User: The target is the molybdopterin synthase sulfur carrier subunit from Actinomycetota.

Target sequence: MATVRFFAAAAEAAGTESEHVEADDLGSLLADLRERHGAELTRVLALSTVLHDGQYVADPALPLRHDAVLDVLPPFAGG

Starting antibody Fv, numbered sequentially along each chain: VH: EVTLKESGPALVKPTQTLTLTCTFSGFSLDSDDEGIGWIRQPPGKALEWLANIMSRDAKVYNPSLKNRLTISKDTSKNQVVLTMTNMDPVDTATYYCARHTSRALDVWGQGTMVTVSS VL: DIQMTQSPSSLSASVGDRVTITCLASEDIHGYLAWYQQKPGKAPKLLIYAASSLQSGVPSRFSGSGSGTDYTLTISSLQPEDFATYYCQQYLSFPLTFGGGTKVEIK

Folding the sequences together gives this model.
């Protein structure tokens, strides 16, 4: 299972700082997150950078290992 | 208040690894809304972002520098360390660290000039 | 990657002039736009964040405007200490990217 870590507004929208997702690629992982968390996270994801090993990723076909860790980084909100 | 200061060698030979340290005070890297970034500026040229480090050890690197960069933090010393491998004369620049918040890069260090030559 | 195109690359103006600098993003950056001032031999200094918000301690003659892809820095009455290079920067997404800079010279 891939581990997704949510930061700032993404953590608020997801209601957690991290969760596990069964997905073979980035596209199905993001689709699952949108389905689980609804419109609030969907809106945040649209503006967020998704990182894998410190590199941003966007290709829905990107394969994910079962031990992948992804970071969801929205634009920083005022602190 | 908030301060950052870069330290490291002024001269590096081609192929060597550069190690730069950013020592900061007046804030911590515990918030999801704060990070430290590294930026460089070749003499007479524009600014180029290199890397950020944030809470929970989240890291992001400029993809144009591929696997040459490593960023880490030492919370016991209020330090962030950047390493850059395989230095080349084109990497000659002033290197800055800065705080990244919702207000962009709101506080900068003074910068450190790094020259890469034989 | 979001490219930032800044214009003009340089300009000369007299004290008291209104100066306008333009920054174009290659895609919508939703107002996540900053302006920096850099004097020779010094680190950049944040002037404007969130397209139009004035950073603490920055003189009110500086203002920012724009939305979407088009952003502008205005100096309403140019002062001698405003001789500097100005950079725009988007911070919506990584990689963070800067404009090429605008060198402002006082006549």
């Amino acid at each position: 299972m891939a581990t997704v870590r949510f930061f700032a507004a993404a953590a608020e929208a997801a209601g957690t700082e991290s969760e596990h997702v069964e997905a073979d690629d980035l596209g199905s992982l993001l689709a699952d997150l949108r389905e689980r968390h609804g419109a609030e996270l969907t809106r945040v994801l649209a503006l967020s950078t998704v990182l894998h090993d410190g590199q941003y990723v966007a290709d829905p076909a990107l394969p994910l290992r079962h031990d992948a860790v992804l970071d969801v980084l929205p634009p920083f909100a005022g602190g | 208040e908030v301060t950052l200061k870069e330290s490291g060698p002024a001269l590096v030979k081609p192929t060597q690894t550069l190690t730069l340290t950013c020592t900061f005070s007046g804030f911590s890297l515990d918030s999801d809304d704060e990070g430290i970034g590294w930026i460089r500026q070749p003499p007479g040229k524009a600014l180029e972002w290199l890397a950020n480090i944030m809470s929970r050890d989240a890291k992001v690197y400029n993809p144009s520098l591929k696997n040459r960069l490593t960023i880490s933090k030492d919370t016991s010393k209020n330090q962030v360390v950047l390493t850059m491998t395989n230095m080349d004369p084109v990497d000659t620049a002033t290197y800055y660290c800065a705080r990244h918040t919702s207000r962009a890069l709101d506080v900068w260090g003074q910068g450190t000039m790094v020259t890469v030559s034989s | 990657d979001i490219q930032m195109t800044q214009s003009p690359s340089s300009l000369s103006a007299s004290v008291g002039d209104r100066v306008t600098i333009t920054c174009l993003a290659s895609e919508d950056i939703h107002g996540y736009l900053a302006w920096y001032q850099q004097k020779p031999g010094k680190a950049p200094k944040l002037l404007i964040y969130a397209a139009s918000s004035l950073q603490s301690g920055v003189p009110s003659r500086f203002s920012g405007s724009g939305s979407g892809t088009d952003y502008t820095l205005t100096i309403s009455s140019l002062q001698p200490e405003d001789f500097a290079t100005y950079y725009c920067q988007q911070y919506l997404s990584f990689p963070l990217t800067f404009g090429g800079g605008t060198k402002v010279e006082i006549k």

Model: All structures and effects described here are computed predictions, so real binding may differ.

User: The first trial changes heavy aspartate 33 to tyrosine and heavy arginine 56 to lysine. What happens?

Model: Heavy Asp33 only grazes the target, while heavy Arg56 hydrogen-bonds with target Arg5, Phe6 and Glu17, rests against Phe7 and forms a salt bridge with Glu17. The variant is expected to be a much weaker binder than the start, which remains the reference. No reliable pose emerges. Lysine may fail to reproduce arginine's bonding network, but either mutation could be responsible.

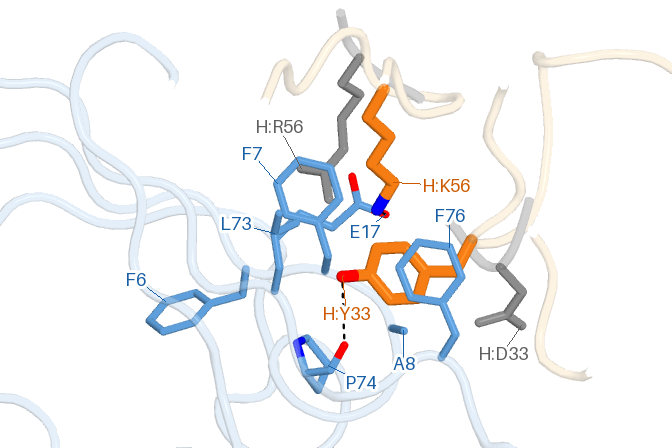
Heavy arginine 56 to lysine and aspartate 33 to tyrosine near target Phe7 and Glu17, with old side chains gray, new ones orange and target residues blue. The close-ups each come from a single predicted structure, whose polar contacts are dashed; a bond that most other predictions lack is treated as absent in the text.

User: What about heavy glycine 35 to alanine, methionine 54 to lysine and alanine 58 to valine, with light phenylalanine 94 to tyrosine?

Model: Heavy Gly35 skims target Phe76, heavy Met54 lies against it, heavy Ala58 meets target Phe7, and light Phe94 meets target Thr49. A much weaker binder is expected, with no dependable pose. Placing a charge beside target Phe76 is a plausible cause, though not an isolated one.

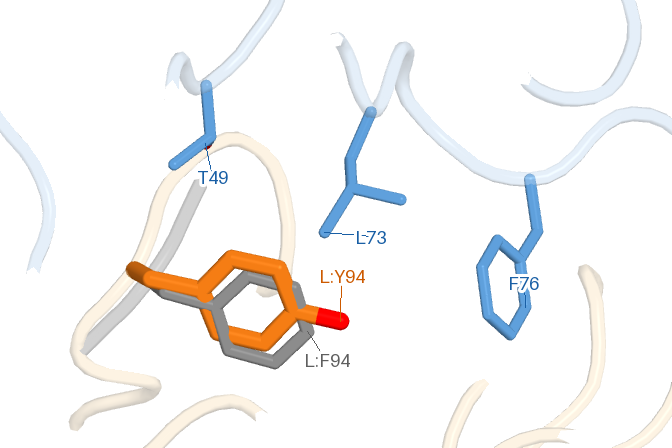
Light phenylalanine 94 to tyrosine, overlaid on the reference pose near target Thr49 and Leu73.

User: And heavy tyrosine 61 to phenylalanine?

Model: The tyrosine touches target Gly54 and shares a backbone hydrogen bond with it. Predicted binding is about the same, so the reference stays. Phenylalanine only brushes Gly54, suggesting this contact contributes little.

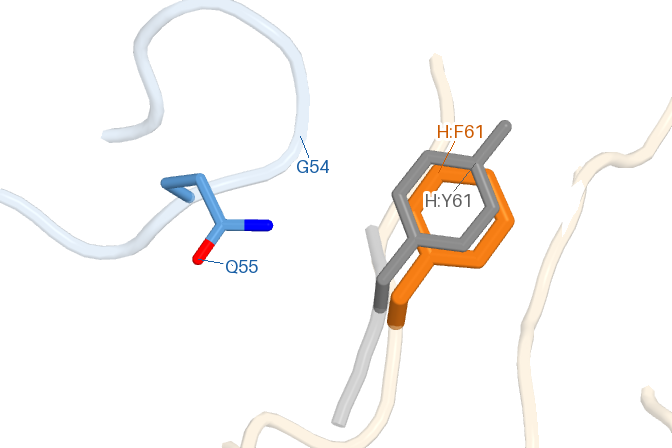
Heavy tyrosine 61 to phenylalanine near target Gly54 and Gln55.

User: What does light phenylalanine 94 to tyrosine do alone?

Model: This CDR-L3 ring sits against target Thr49. Expected binding hardly changes, and the mutation is not kept. Tyrosine retains that contact and adds target Tyr56, so the hydroxyl seems tolerated.

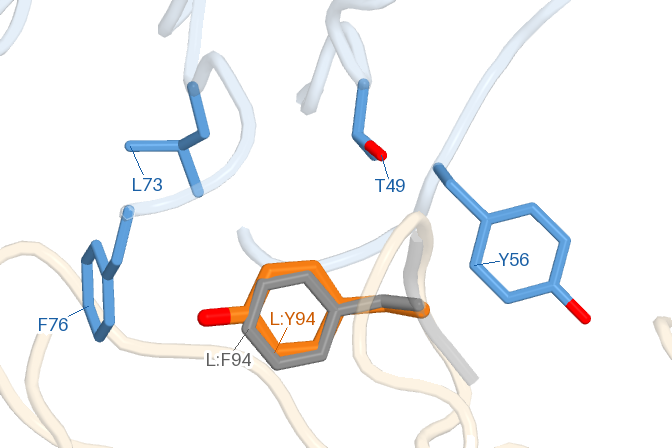
Light phenylalanine 94 to tyrosine near target Thr49 and Tyr56.

User: How about heavy aspartate 32 to tryptophan with heavy serine 102 to tyrosine?

Model: The aspartate contacts target Phe7 and Ala8, hydrogen-bonding to the latter's backbone, and the serine lies along target Phe76, Ala77 and Gly78. This design is expected to be a much weaker binder. It has no trustworthy pose, perhaps because a large ring crowds the interface or the hydrogen bond is lost.

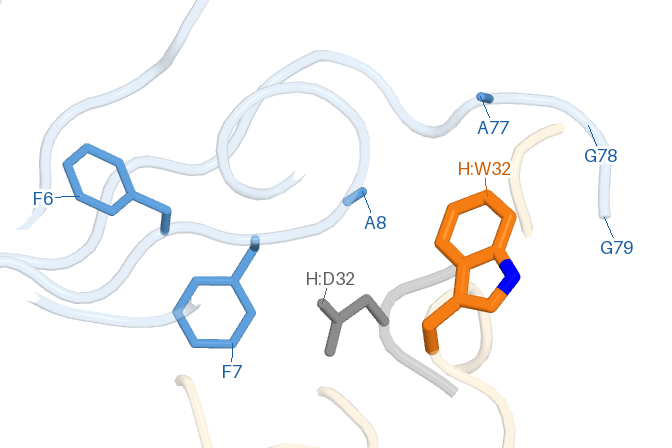
Heavy aspartate 32 to tryptophan, overlaid on the reference pose near target Phe7 and Ala8.

User: What comes of heavy glutamate 34 to methionine with light serine 93 to leucine?

Model: The old residues just reach target Phe76 and Thr49, respectively. The result is expected to be a stronger binder and becomes the reference. Heavy Met34 stays marginal, while light Leu93 settles against target Ser48 and Thr49. That extra buried surface may help, though this trial cannot separate the mutations.

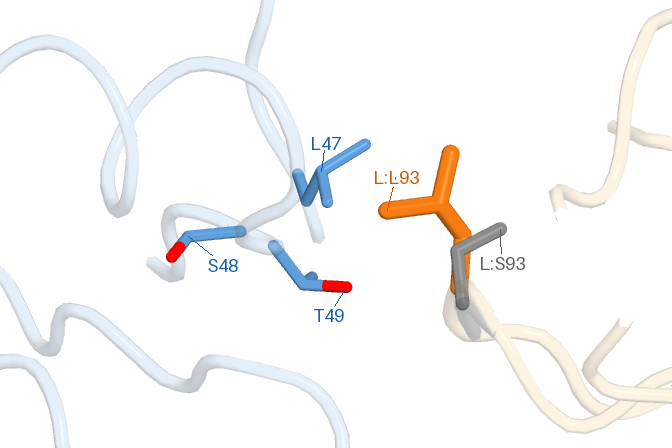
Light serine 93 to leucine near target Ser48 and Thr49.

User: Next are heavy methionine 34 to valine, glycine 35 to leucine and alanine 58 to leucine, with light phenylalanine 94 to methionine. How do they fare?

Model: Heavy Met34 and Gly35 graze target Phe76, and heavy Ala58 meets target Phe7. Light Phe94 now contacts target Thr49 and Leu73, its backbone hydrogen-bonding to Thr49. A stronger binder is expected, and all four mutations enter the reference.

Heavy Val34 remains peripheral, and light Met94 keeps the ring's contacts. Heavy Leu35 presses against target Phe76, while heavy Leu58 spans target Phe7, Leu51, Asp71 and Leu73. Fuller coverage of this largely hydrophobic surface probably contributes.

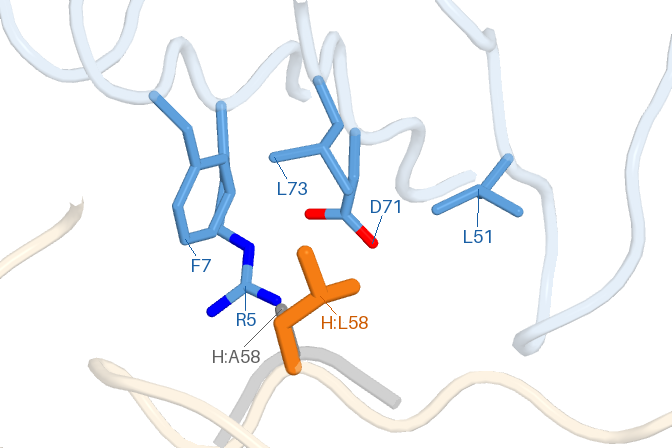
Heavy alanine 58 to leucine near target Phe7, Leu51, Asp71 and Leu73.

User: What about changing light leucine 93 to serine?

Model: The leucine rests on target Ser48 and Thr49. With serine back, the design is expected to be a weaker binder. Serine scarcely reaches Thr49, and heavy Leu58 loses target Leu73. The leucine's packing appears useful in itself, and it stays.

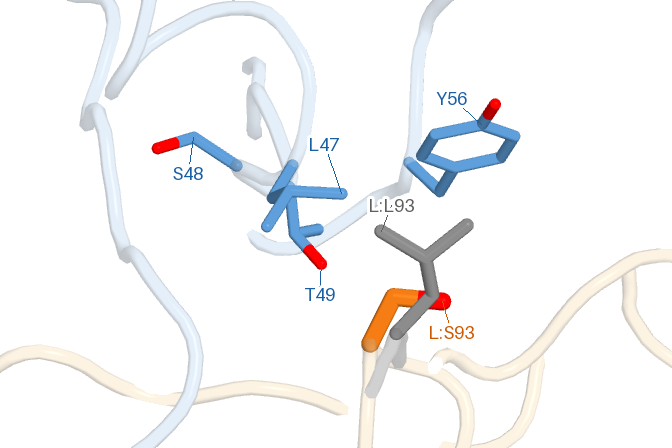
Light leucine 93 to serine near target Ser48 and Thr49.

User: And light methionine 94 to phenylalanine?

Model: Methionine touches target Thr49 and Leu73, with a backbone hydrogen bond to Thr49. The reverted design is expected to be a weaker binder, so methionine stays. Phenylalanine makes the same contacts, leaving the difference unexplained.

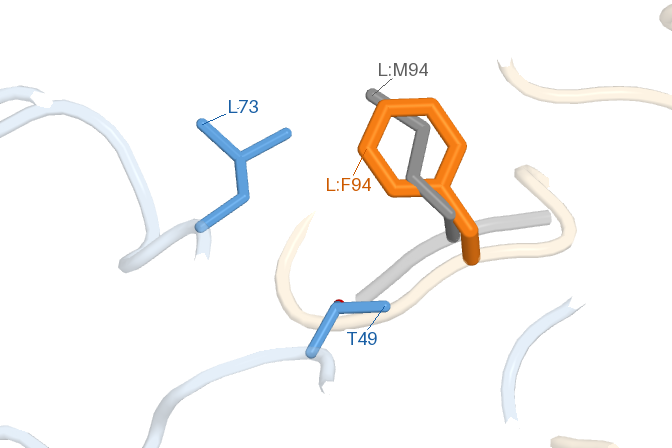
Light methionine 94 to phenylalanine near target Thr49 and Leu73.

User: What does heavy arginine 56 to phenylalanine do?

Model: This CDR-H2 arginine hydrogen-bonds with target Arg5, Phe6 and Glu17 and leans on Phe7. A much weaker binder is expected, and no reliable pose is found. The likely reason is that phenylalanine cannot supply the side-chain hydrogen bonds.

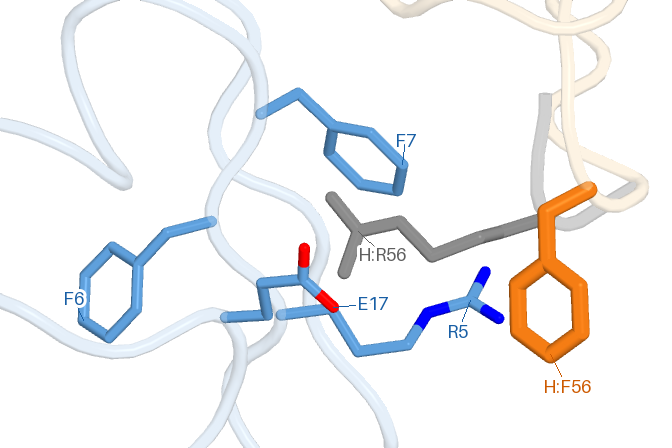
Heavy arginine 56 to phenylalanine near target Phe6, Phe7 and Glu17.

User: And its neighbor, heavy serine 55 to phenylalanine?

Model: The serine makes only glancing contact with target Phe7. This variant is expected to be a weaker binder. The ring engages Phe7 no more than serine does, and the contacts offer no clear cause.

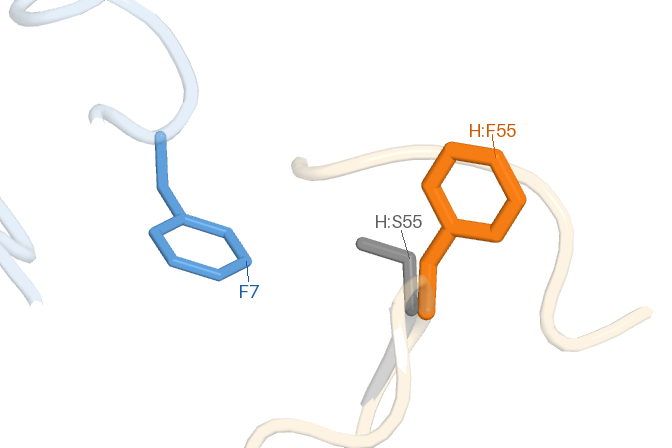
Heavy serine 55 to phenylalanine near target Phe7.

User: How does heavy aspartate 33 to tyrosine fare with heavy leucine 58 to valine?

Model: The aspartate skims target Phe76, and the leucine covers target Phe7, Leu51, Asp71 and Leu73. The expectation is a weaker binder. Tyrosine gains target Ala8 and a hydrogen bond to Glu12, but valine loses Leu51 and Asp71, and light Met94 loses its packing. These losses may outweigh the gains, though neither mutation is tested alone.

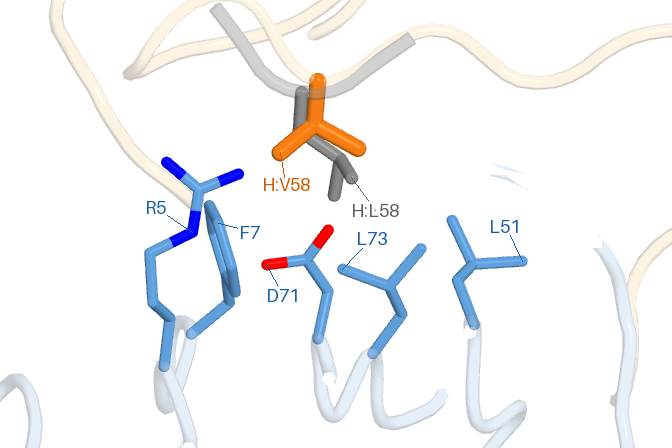
Heavy leucine 58 to valine near target Phe7, Leu51, Asp71 and Leu73.

User: What about heavy valine 60 to proline?

Model: Valine sits against target Leu51. Binding is expected to be similar, and the reference stands. Proline only brushes target Leu51, Tyr56 and Leu73, while heavy Tyr61 shifts its backbone hydrogen bond from target Gly54 to Tyr56. Gains and losses may cancel.

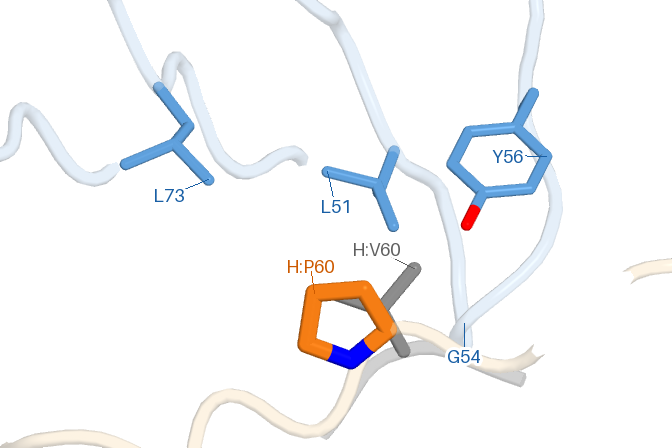
Heavy valine 60 to proline near target Leu51, Gly54 and Tyr56.

User: And light proline 95 to isoleucine?

Model: In the reference, this proline has no consistent target contact. The variant is expected to be a stronger binder and becomes the reference. Light Ile95 and Leu93 both now meet target Tyr56, and heavy Ser102 regains target Phe76. The branched hydrophobic side chain probably covers the tyrosine ring better.

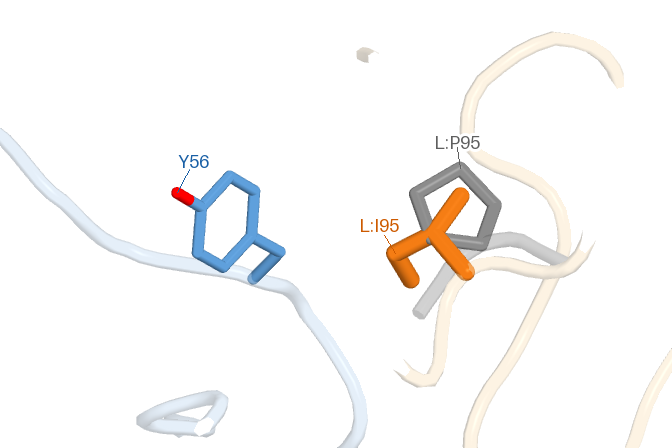
Light proline 95 to isoleucine near target Tyr56.

User: What happens with heavy arginine 56 to serine?

Model: Here arginine contacts target Arg5, Phe6, Phe7 and Glu17, salt bridge included. The serine version is expected to be a much weaker binder. Serine merely grazes Phe7, and heavy Asp32 loses target Phe7 and Ala8. Together with the lysine and phenylalanine trials, this suggests that arginine's reach and multiple hydrogen-bond donors anchor the region.

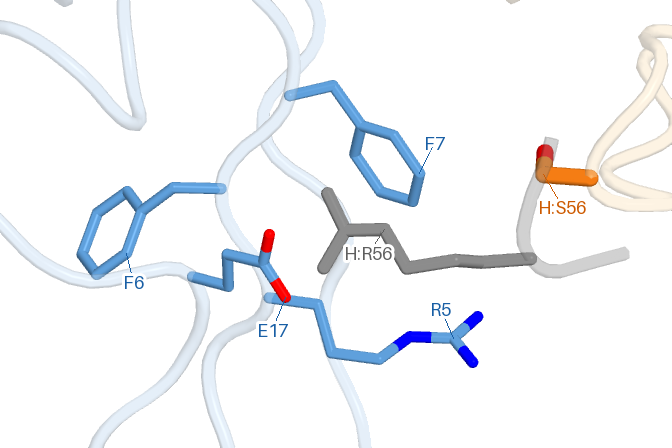
Heavy arginine 56 to serine near target Phe6, Phe7 and Glu17.

User: Which design is best overall?

Model: The reference carrying heavy Val34, Leu35 and Leu58 with light Leu93, Met94 and Ile95. It is expected to be a much stronger binder than the start, and its interface is confidently predicted.

Final sequence: VH: EVTLKESGPALVKPTQTLTLTCTFSGFSLDSDDVLIGWIRQPPGKALEWLANIMSRDLKVYNPSLKNRLTISKDTSKNQVVLTMTNMDPVDTATYYCARHTSRALDVWGQGTMVTVSS VL: DIQMTQSPSSLSASVGDRVTITCLASEDIHGYLAWYQQKPGKAPKLLIYAASSLQSGVPSRFSGSGSGTDYTLTISSLQPEDFATYYCQQYLLMILTFGGGTKVEIK

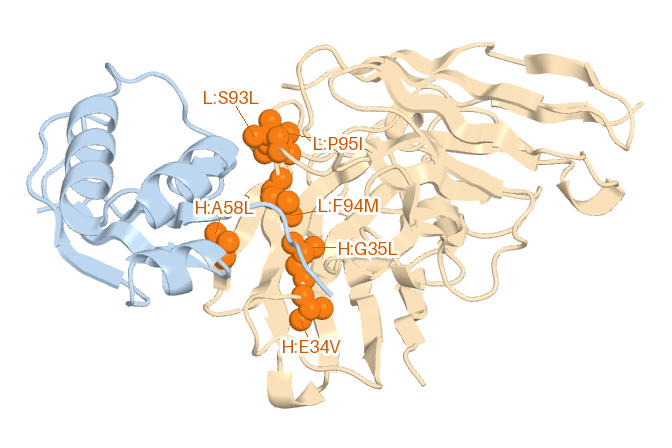
The final complex, with the target pale blue, the binder pale orange and side chains that differ from the start as orange spheres.

User: What does this target want from a binder?

Model: The predictions favor a polar anchor beside broad aliphatic packing. Heavy Arg56 bonds to target Glu17 and the nearby backbone, while heavy Asp32 bonds to target Ala8. Light Leu93, Met94 and Ile95, each supported by a single mutation, cover target Thr49, Tyr56 and Leu73. Heavy Leu35, Met54 and Leu58 cover target Phe7, Leu51, Leu73 and Phe76, though their individual contributions are untested. Heavy positions 60 and 61 tolerate some change.

The predictions disfavor replacing heavy Arg56, shrinking light Leu93 to serine, or putting phenylalanine at heavy 55 or light 94. Less certainly, they argue against lysine at heavy 54 and large rings at heavy 32, 33 and 102.